The target is a bacterial DNA-binding protein, possibly one domain of a longer chain, and the binder is a nanobody. Both chains are numbered sequentially from the first residue shown.

Target sequence: MADTAKISDLLEALDRLSPRIPVQIDLWSVREIAAYLKRSDAVVRDRIVAIPDFPPAIRLPTASGIGRGQPLWKARDVIAWAENYQERD

Starting nanobody sequence, the first running best: DVQLVESGGGLVQPGGSLRLSCAYSGSISSNSIMDWYRQAPGKERELVAGIIRTIKTGADSTNYADSVKGRFTISRDSAKNTVYLQMNSLKPEDTAVYYCNALIFRRGGLQDYWGQGTQVTVSS

Computed backbone of the complex, before any changes:
């Protein structure tokens, strides 16, 4: 039977294997933006990202090379934009 | 905290006009998102029109659902704490309960406020 220290080492190693993307370099889809703002995907897609000073979208090439991929946004830009509106009051 | 009260609904004949008002109380920044939604019986609630004053421009930006473009106009009078929806050339398919909505940027996320709704019925 593994002792307590060996079990703790295993759990820590498994945690290191979990993917982690720092928010400063993360790219968000509509779904992630909606989770951050606590709103539906539809409201974000149709209302929020259309606001004139919302950060610009990035569209990566598709795997097929035909058309453009779904829009993505830099997470840091979305957060900065939202926080700029918070501190006015 | 924040209260939204709609008024101006009613019964009108096709082709007629109505002006809805949404009076708000409490602390609402002029940079908050103010929208009109509607819900017809048996249908999902849908965005009709929205207005926001953006920080970068300091000017109002508006948007409309395709089904109402050219017929409805959203506006804001910040001195009166009121948002308006001018509805012209009304059609029976505009029959719905109209709701005023505010999305306010607060710590912890966008905070959502709704009015009680006002009935608009377009019928001969």
């Amino acid at each position: 039977m593994a002792d307590t220290a060996k079990i703790s080492d295993l759990l820590e190693a498994l945690d290191r294997l979990s993917p982690r993307i720092p928010v400063q370099i993360d790219l968000w889809s509509v779904r992630e933006i909606a989770a951050y703002l606590k709103r539906s995907d539809a409201v974000v897609r149709d209302r929020i990202v259309a606001i004139p000073d919302f950060p610009p979208a990035i569209r990566l090439p598709t795997a097929s090379g035909i058309g453009r991929g779904q829009p993505l946004w830099k997470a840091r830009d979305v957060i900065a934009w939202a926080e700029n509106y918070q501190e006015r009051d | 905290d924040v209260q939204l009260v709609e008024s101006g609904g009613g019964l009108v004949q096709p082709g007629g006009s109505l002006r809805l008002s949404c009076a708000y109380s409490g602390s609402i920044s002029s940079n908050s998102i103010m929208d009109w939604y509607r819900q017809a019986p048996g249908k999902e609630r849908e965005l009709v029109a929205g207005i926001i004053r953006t920080i970068k421009t300091g000017a109002d930006s508006t948007n409309y659902a395709d089904s109402v473009k050219g017929r409805f106009t959203i506006s804001r009078d910040s001195a009166k704490n009121t948002v308006y929806l001018q509805m012209n050339s009304l059609k029976p398919e505009d029959t719905a309960v109209y709701y005023c909505n505010a999305l306010i940027f607060r710590r912890g996320g966008l905070q959502d406020y709704w009015g009680q709704g006002t009935q608009v019925t377009v019928s001969s």

The structures and the binding outcomes described here are all computed from modelled complexes of target and binder; none is measured.

The first candidate carries two mutations, Thr54 to Phe in CDR2 and Asp112 to Tyr in CDR3. The double variant shows much poorer predicted binding, and the running best stays as it is. In the running best, Thr54 rests against target Pro52 and Asp53, while Asp112 packs on target Arg39 and forms a salt bridge with it. The variant has no reliable modelled pose, so its new contacts can't be read. Tyr carries no negative charge to pair with Arg39, which probably hurts, but the two mutations are not separated here.

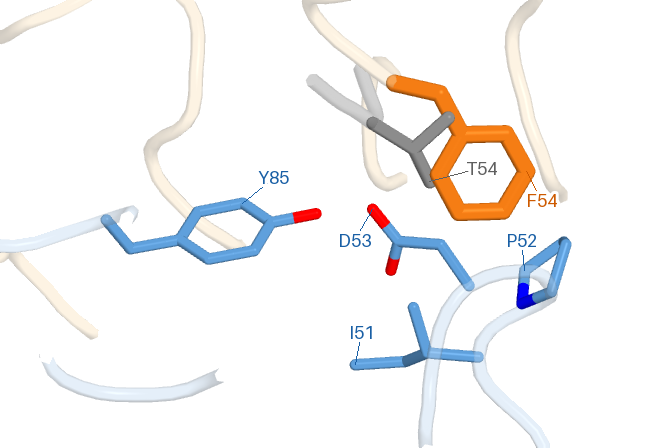
Thr54 to Phe laid onto the earlier design's pose, with the old side chain in gray, the new one in orange and target residues Ile51, Pro52, Asp53 and Tyr85 in blue. Throughout, dashed lines are the polar contacts of just the one model drawn; the text goes by what most predictions agree on, which may be fewer bonds.

The next candidate changes one CDR1 residue, Ile33 to Phe. For binding to the target, this mutation is predicted to be harmful, by a plain margin, and it is not kept. Ile33 packs on target Ile51. Phe33 reaches further, touching target Ile48, Ile51, Trp81 and Tyr85, and binder Ser29 gains a hydrogen bond to target Glu87. The contact list grows while the prediction worsens, so the contacts don't explain the result. A larger ring may cost something in fit that such a list can't show.

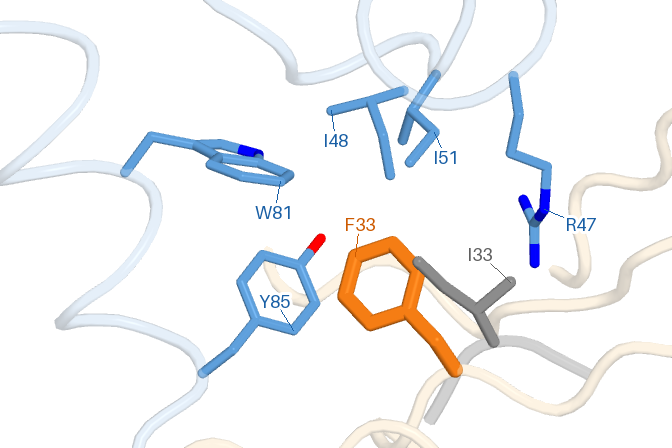
Ile33 to Phe, shown with target residues Arg47, Ile48, Ile51, Trp81 and Tyr85.

Now Ile55 in CDR2 becomes Arg and Gly108 in CDR3 becomes Asn. Status of the pair: predicted affinity is greatly diminished versus the running best, which stands. Ile55 packs on target Asn84 and Tyr85, and its backbone hydrogen-bonds to Tyr85. Gly108 offers a backbone hydrogen bond to target Lys38. Neither set of contacts can be confirmed in the variant, whose pose is not dependable. Swapping a greasy side chain for a long charged one beside Tyr85 is a likely problem, though Asn108 may share the blame.

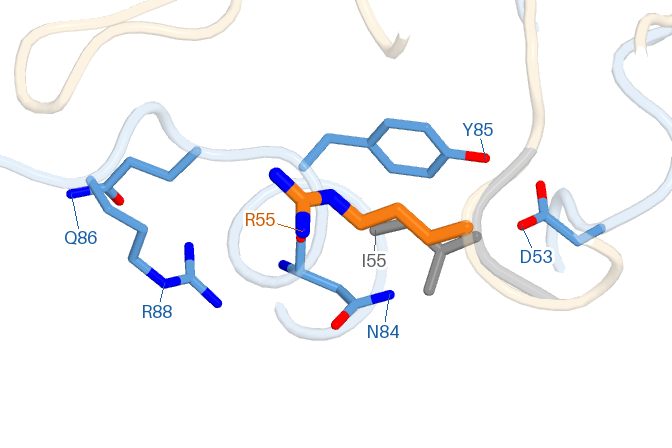
Ile55 to Arg, shown with target residues Asp53, Asn84, Tyr85, Gln86 and Arg88.

A single CDR3 mutation follows, Leu110 to Asp. On the matter of this change, predicted binding suffers badly, and the running best is unchanged. Leu110 packs on target Leu37, Arg39 and Ile48, and its backbone hydrogen-bonds to Arg39. With Asp there, the model finds no pose worth trusting. The probable reason is that a charged side chain is a poor replacement for a greasy one against Leu37 and Ile48, even with the positive Arg39 nearby.

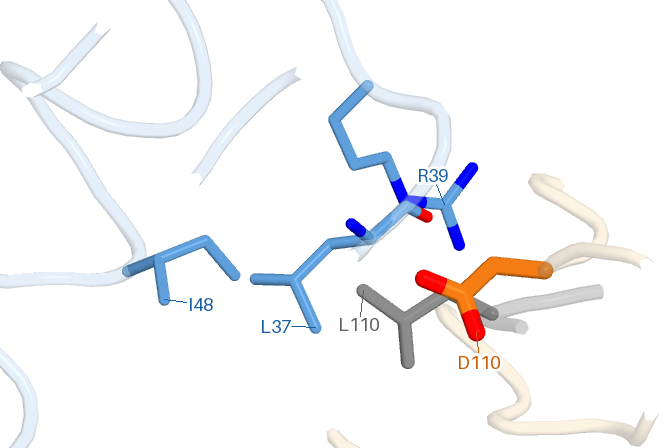
Leu110 to Asp, shown with target residues Leu37, Arg39 and Ile48.

This candidate again has Ile55 to Arg, now with Phe105 to Tyr in CDR3. The pair shows far poorer predicted binding and is dropped. Phe105 sits against target Trp81, Tyr85 and Gln86, close to where Ile55 packs on Asn84 and Tyr85. The modelled pose is again too uncertain to show what replaces those contacts. Arg55 has now appeared in two heavily losing pairs, which makes it suspect. Tyr105 keeps an aromatic ring and adds only a hydroxyl, so its own effect stays open.

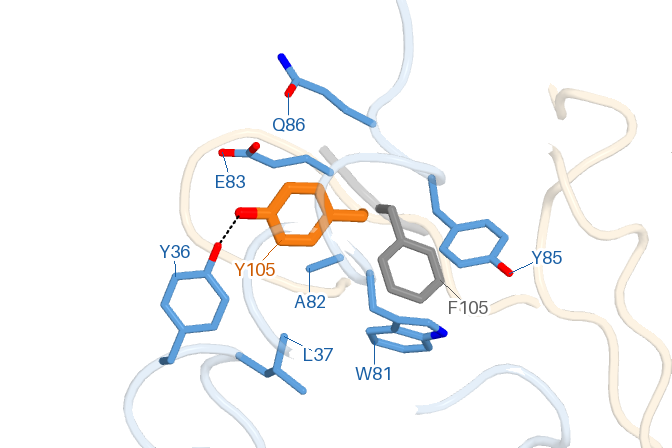
Phe105 to Tyr, shown with target residues Tyr36, Leu37, Trp81, Ala82, Glu83, Tyr85 and Gln86.

Next, Gly50 in CDR2 becomes Arg. For binding to the target, this mutation is predicted to be severely harmful, and the running best carries on without it. Gly50 has only a faint contact with target Arg47. The variant gives no dependable pose, but the chemistry suggests a reason: a bulky, positively charged side chain arrives where there was none, next to a target residue that is also positive.

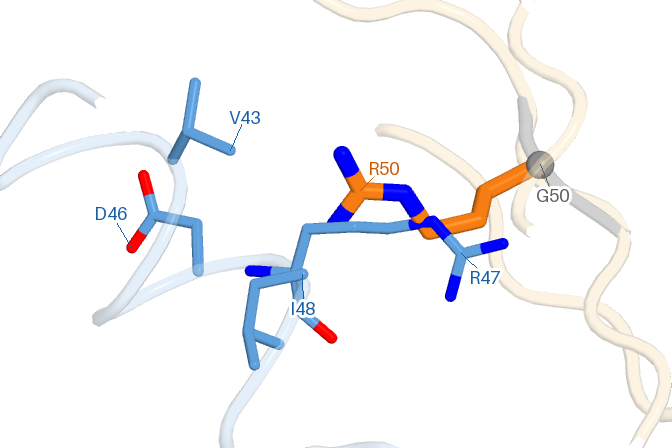
Gly50 to Arg laid onto the earlier design's pose, shown with target residues Val43, Asp46, Arg47 and Ile48.

Two residues at the edge of the interface change together here, Ser29 to Tyr in CDR1 and Leu103 to Val in CDR3. Status of the pair: predicted affinity is strongly diminished versus the running best, and neither mutation is kept. Ser29 has no steady contact with the target, and Leu103 only grazes Arg39. The variant's pose is unreliable. The contacts don't explain so large a loss, and nothing here shows which mutation causes it.

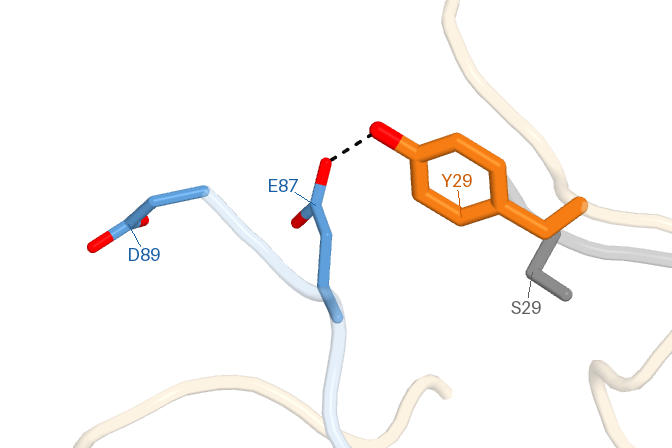
Ser29 to Tyr, shown with target residues Glu87 and Asp89.

Gly50 changes again, this time to Trp, along with Asp112 to Tyr. On the matter of this pair, predicted binding suffers heavily, and the running best holds. Gly50 still lies lightly against target Arg47 in the running best, where Asp112 still holds Arg39 through packing and a salt bridge. No trustworthy pose emerges for the variant. Added bulk at 50 and the lost negative charge at 112 are both plausible causes, and they can't be told apart.

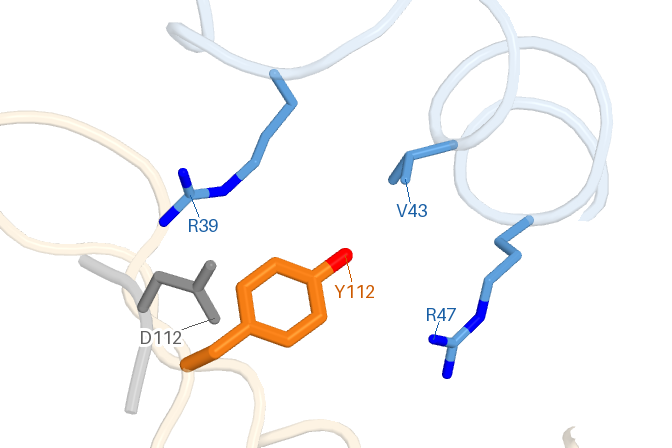
Asp112 to Tyr, shown with target residues Arg39, Val43 and Arg47.

Position 54 returns alone, with Thr54 to Leu. This variant shows better predicted binding, and Leu54 is carried forward into a new running best. The side chain packs on the same two target residues as before, Pro52 and Asp53, while neighbouring Lys56 loses its packing on Asp53. The predicted gain therefore doesn't come from a longer contact list. A likely reason is that Leu offers more greasy surface to Pro52 than Thr does, without the bulk of an aromatic ring.

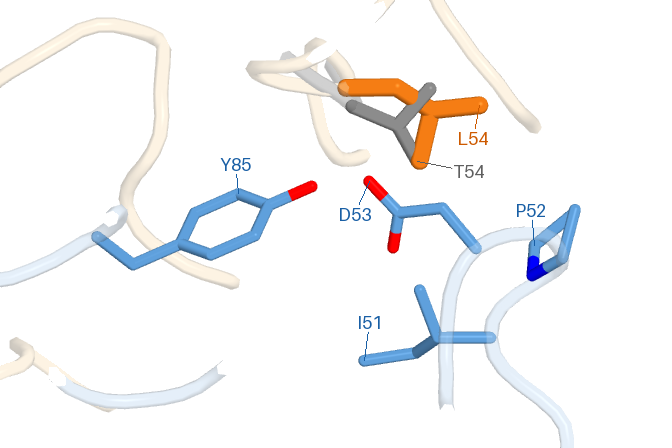
Thr54 to Leu, shown with target residues Ile51, Pro52, Asp53 and Tyr85.

On top of Leu54, the next candidate has Ile55 to Val and Gly108 to Asp. For binding to the target, the pair is predicted to be beneficial, and both mutations are carried forward. Val55 keeps the packing on target Asn84 and Tyr85 and the backbone hydrogen bond to Tyr85. Asp108 keeps the backbone hydrogen bond to Lys38. Lys56 regains its packing on Asp53 and adds a backbone hydrogen bond to it. A negative Asp near the positive Lys38 is a reasonable contributor, but the pair shares the credit.

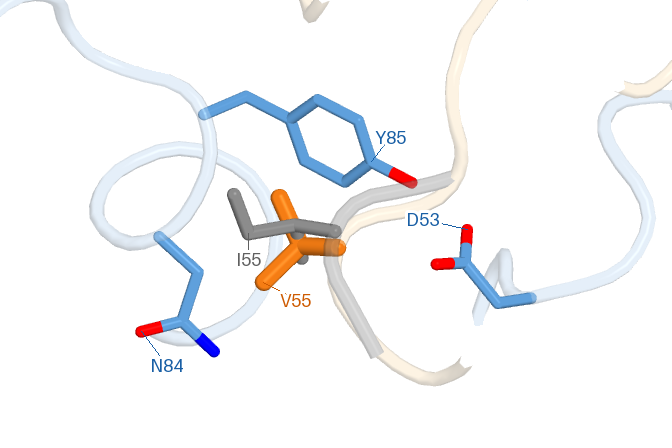
Ile55 to Val, shown with target residues Asp53, Asn84 and Tyr85.

Ile28 to Val in CDR1 now joins Leu103 to Trp in CDR3. Status of the pair: predicted affinity is plainly diminished versus the running best, and both are set aside. Ile28 had a slight contact with target Glu87, which Val28 loses. Trp103 packs on Arg39 and Val43, where Leu103 only brushed Val43, and Phe105 gains packing on Leu37. Against that, Asn63 loses its hydrogen bond to target Arg47, and Asp112 loses its packing on Arg39. The large Trp may gain its contacts at its neighbours' expense.

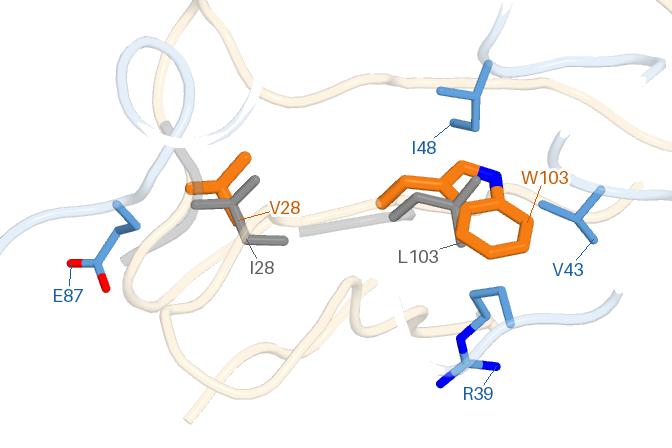
Leu103 to Trp and Ile28 to Val, shown with target residues Arg39, Val43, Ile48 and Glu87.

A small CDR3 mutation is next, Gly109 to Ser. On the matter of this change, predicted binding suffers, by a plain margin, and Gly109 remains. Gly109 lies lightly against target Tyr36 and Leu37; Ser109 lies just as lightly against Leu37 and Lys38. The clearer change is at Asp112, which no longer packs on Arg39. Even a small added side chain may be enough to disturb this part of the loop.

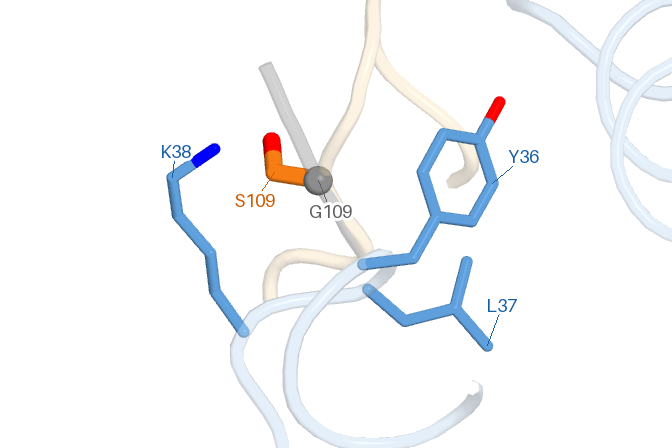
Gly109 to Ser, shown with target residues Tyr36, Leu37 and Lys38.

Two positions already changed are tried with aromatic residues, Leu54 to Tyr and Asp108 to Trp. The double variant shows much poorer predicted binding, so Leu54 and Asp108 stay. In the running best, Leu54 packs on target Pro52 and Asp53, and Asp108 makes its backbone hydrogen bond to Lys38. The variant's pose is too uncertain to compare. Excess bulk is a fair suspicion at both positions, but the loss can't be assigned to either one.

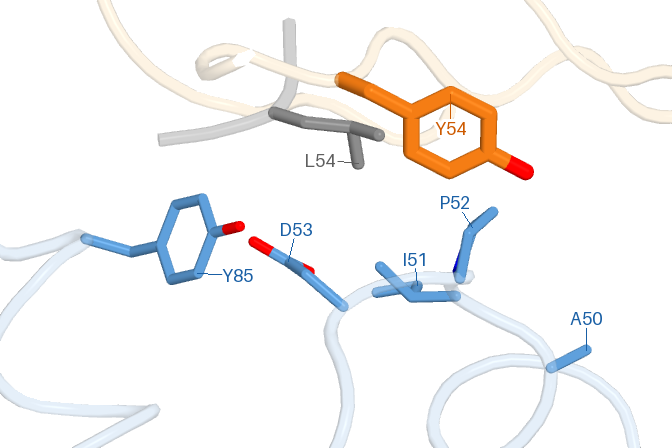
Leu54 to Tyr, shown with target residues Ala50, Ile51, Pro52, Asp53 and Tyr85.

Asn31 to His in CDR1 is paired with Leu103 to Met in CDR3. For binding to the target, the pair is predicted to be beneficial, and both mutations join the running best. His31 packs on target Tyr85, as Asn31 did. Met103 packs firmly on Val43, where Leu103 had only a light touch. Met is flexible and greasy, which plausibly suits Val43, while His31 could add a ring beside Tyr85. The two effects are not separated.

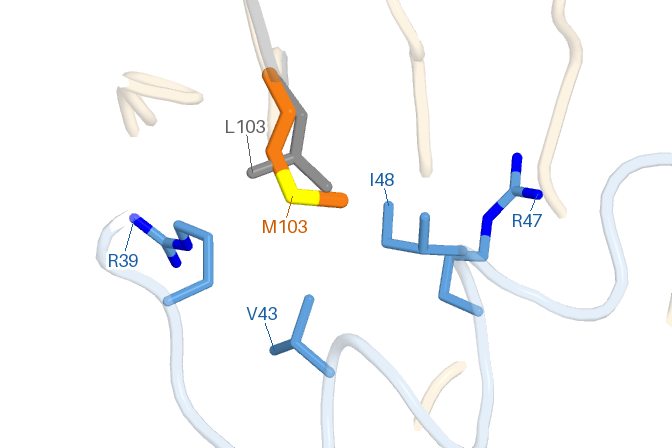
Leu103 to Met, shown with target residues Arg39, Val43, Arg47 and Ile48.

Here Lys56 becomes Arg in CDR2 and Asp112 becomes Glu in CDR3. Status of the pair: predicted affinity is about what the running best already has, so neither mutation is adopted. Arg56 keeps both the packing on target Asp53 and the backbone hydrogen bond to it. Glu112 keeps the salt bridge with Arg39 but not the packing, while Leu110 gains a backbone hydrogen bond to Arg39. Both swaps preserve charge, which probably accounts for the small effect.

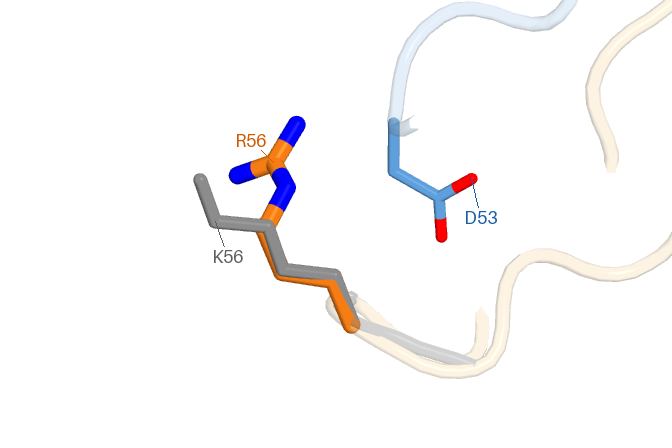
Lys56 to Arg, shown with target residue Asp53.

Ser27 to Asn in CDR1 comes with Arg107 to Lys in CDR3. On the matter of this pair, predicted binding is essentially unaffected, and the running best keeps Ser27 and Arg107. Ser27 has a marginal contact with target Glu87, and Asn27 has no steady one. Residue 107 merely skims Gln86, as Arg or as Lys. With so little contact at stake, a flat result is unsurprising.

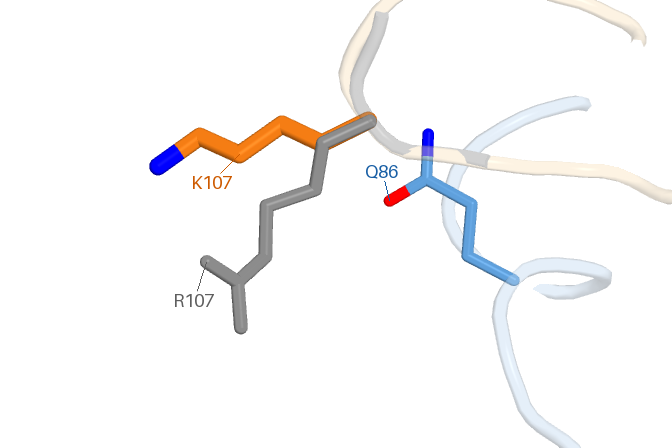
Arg107 to Lys, shown with target residue Gln86.

Arg107 changes once more, to Phe, together with Asp112 to Glu. The pair shows roughly unchanged predicted binding, and the running best stays as it is. Phe107 still only skims target Gln86. Glu112 keeps both the packing and the salt bridge with Arg39. His31 and Val55 gain packing on target Arg88, and Leu110 gains a backbone hydrogen bond to Arg39, yet these extras bring no clear predicted benefit. Keeping the negative charge at 112 probably matters more than the length of the side chain.

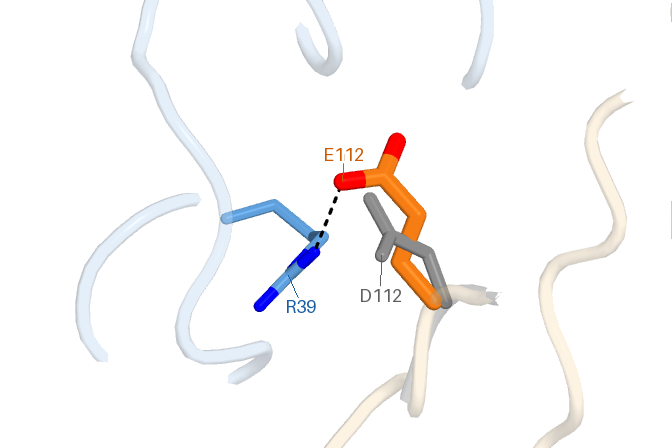
Asp112 to Glu, shown with target residue Arg39.

The overall best is therefore the running best with His31, Leu54, Val55, Met103 and Asp108, predicted to bind far better than the starting nanobody.

Final nanobody sequence: DVQLVESGGGLVQPGGSLRLSCAYSGSISSHSIMDWYRQAPGKERELVAGIIRLVKTGADSTNYADSVKGRFTISRDSAKNTVYLQMNSLKPEDTAVYYCNAMIFRRDGLQDYWGQGTQVTVSS

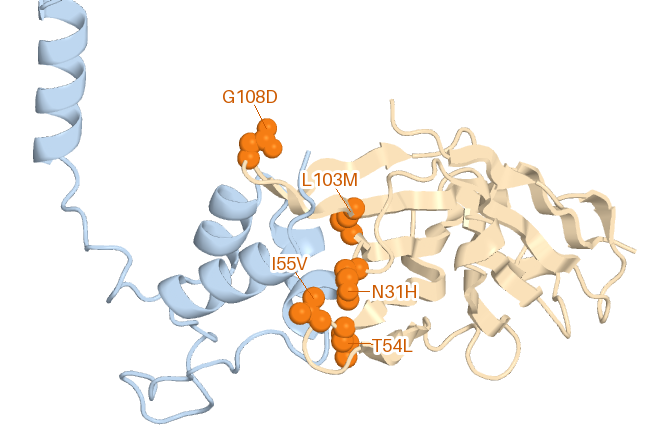
The whole final complex, with the target in pale blue, the binder in pale orange and the side chains that differ from the start as orange spheres.

For this target, the predictions favor a binder that meets a greasy, aromatic surface with side chains of modest size and answers the target's arginines with negative charge. In CDR3, Leu110 covers Leu37 and Ile48, and a charge there is predicted to be very costly. Phe105 supplies an aromatic face to Trp81 and Tyr85; Tyr there was tried only beside a suspect partner, so it remains unjudged. Position 103, next to Val43, appears to suit flexible Met, although every variant there came with a second mutation.

In CDR2, position 54 wants a compact greasy residue against Pro52: Leu is predicted to help on its own, while Phe and Tyr appeared only in losing pairs. Position 55 favors Ile or Val beside Tyr85, and Arg looks like a poor choice. Position 50 is best left as Gly, since Arg alone is predicted to be very harmful. In CDR1, Ile33 is predicted to serve better than Phe, despite the extra contacts Phe makes.

For charge, Asp112 pairs with Arg39 and Asp35 with Arg47. Glu seems tolerated at 112, whereas both pairs containing Tyr there lose heavily. Lys or Arg at 56 serves beside Asp53. Asp108 is a promising neighbour for Lys38, though its share of the predicted gain is unproven. Gly109 is best kept, and Arg107 offers little to work with. The main things to avoid are charge set among greasy residues, bulk where glycine sits, and the assumption that a longer contact list means stronger predicted binding.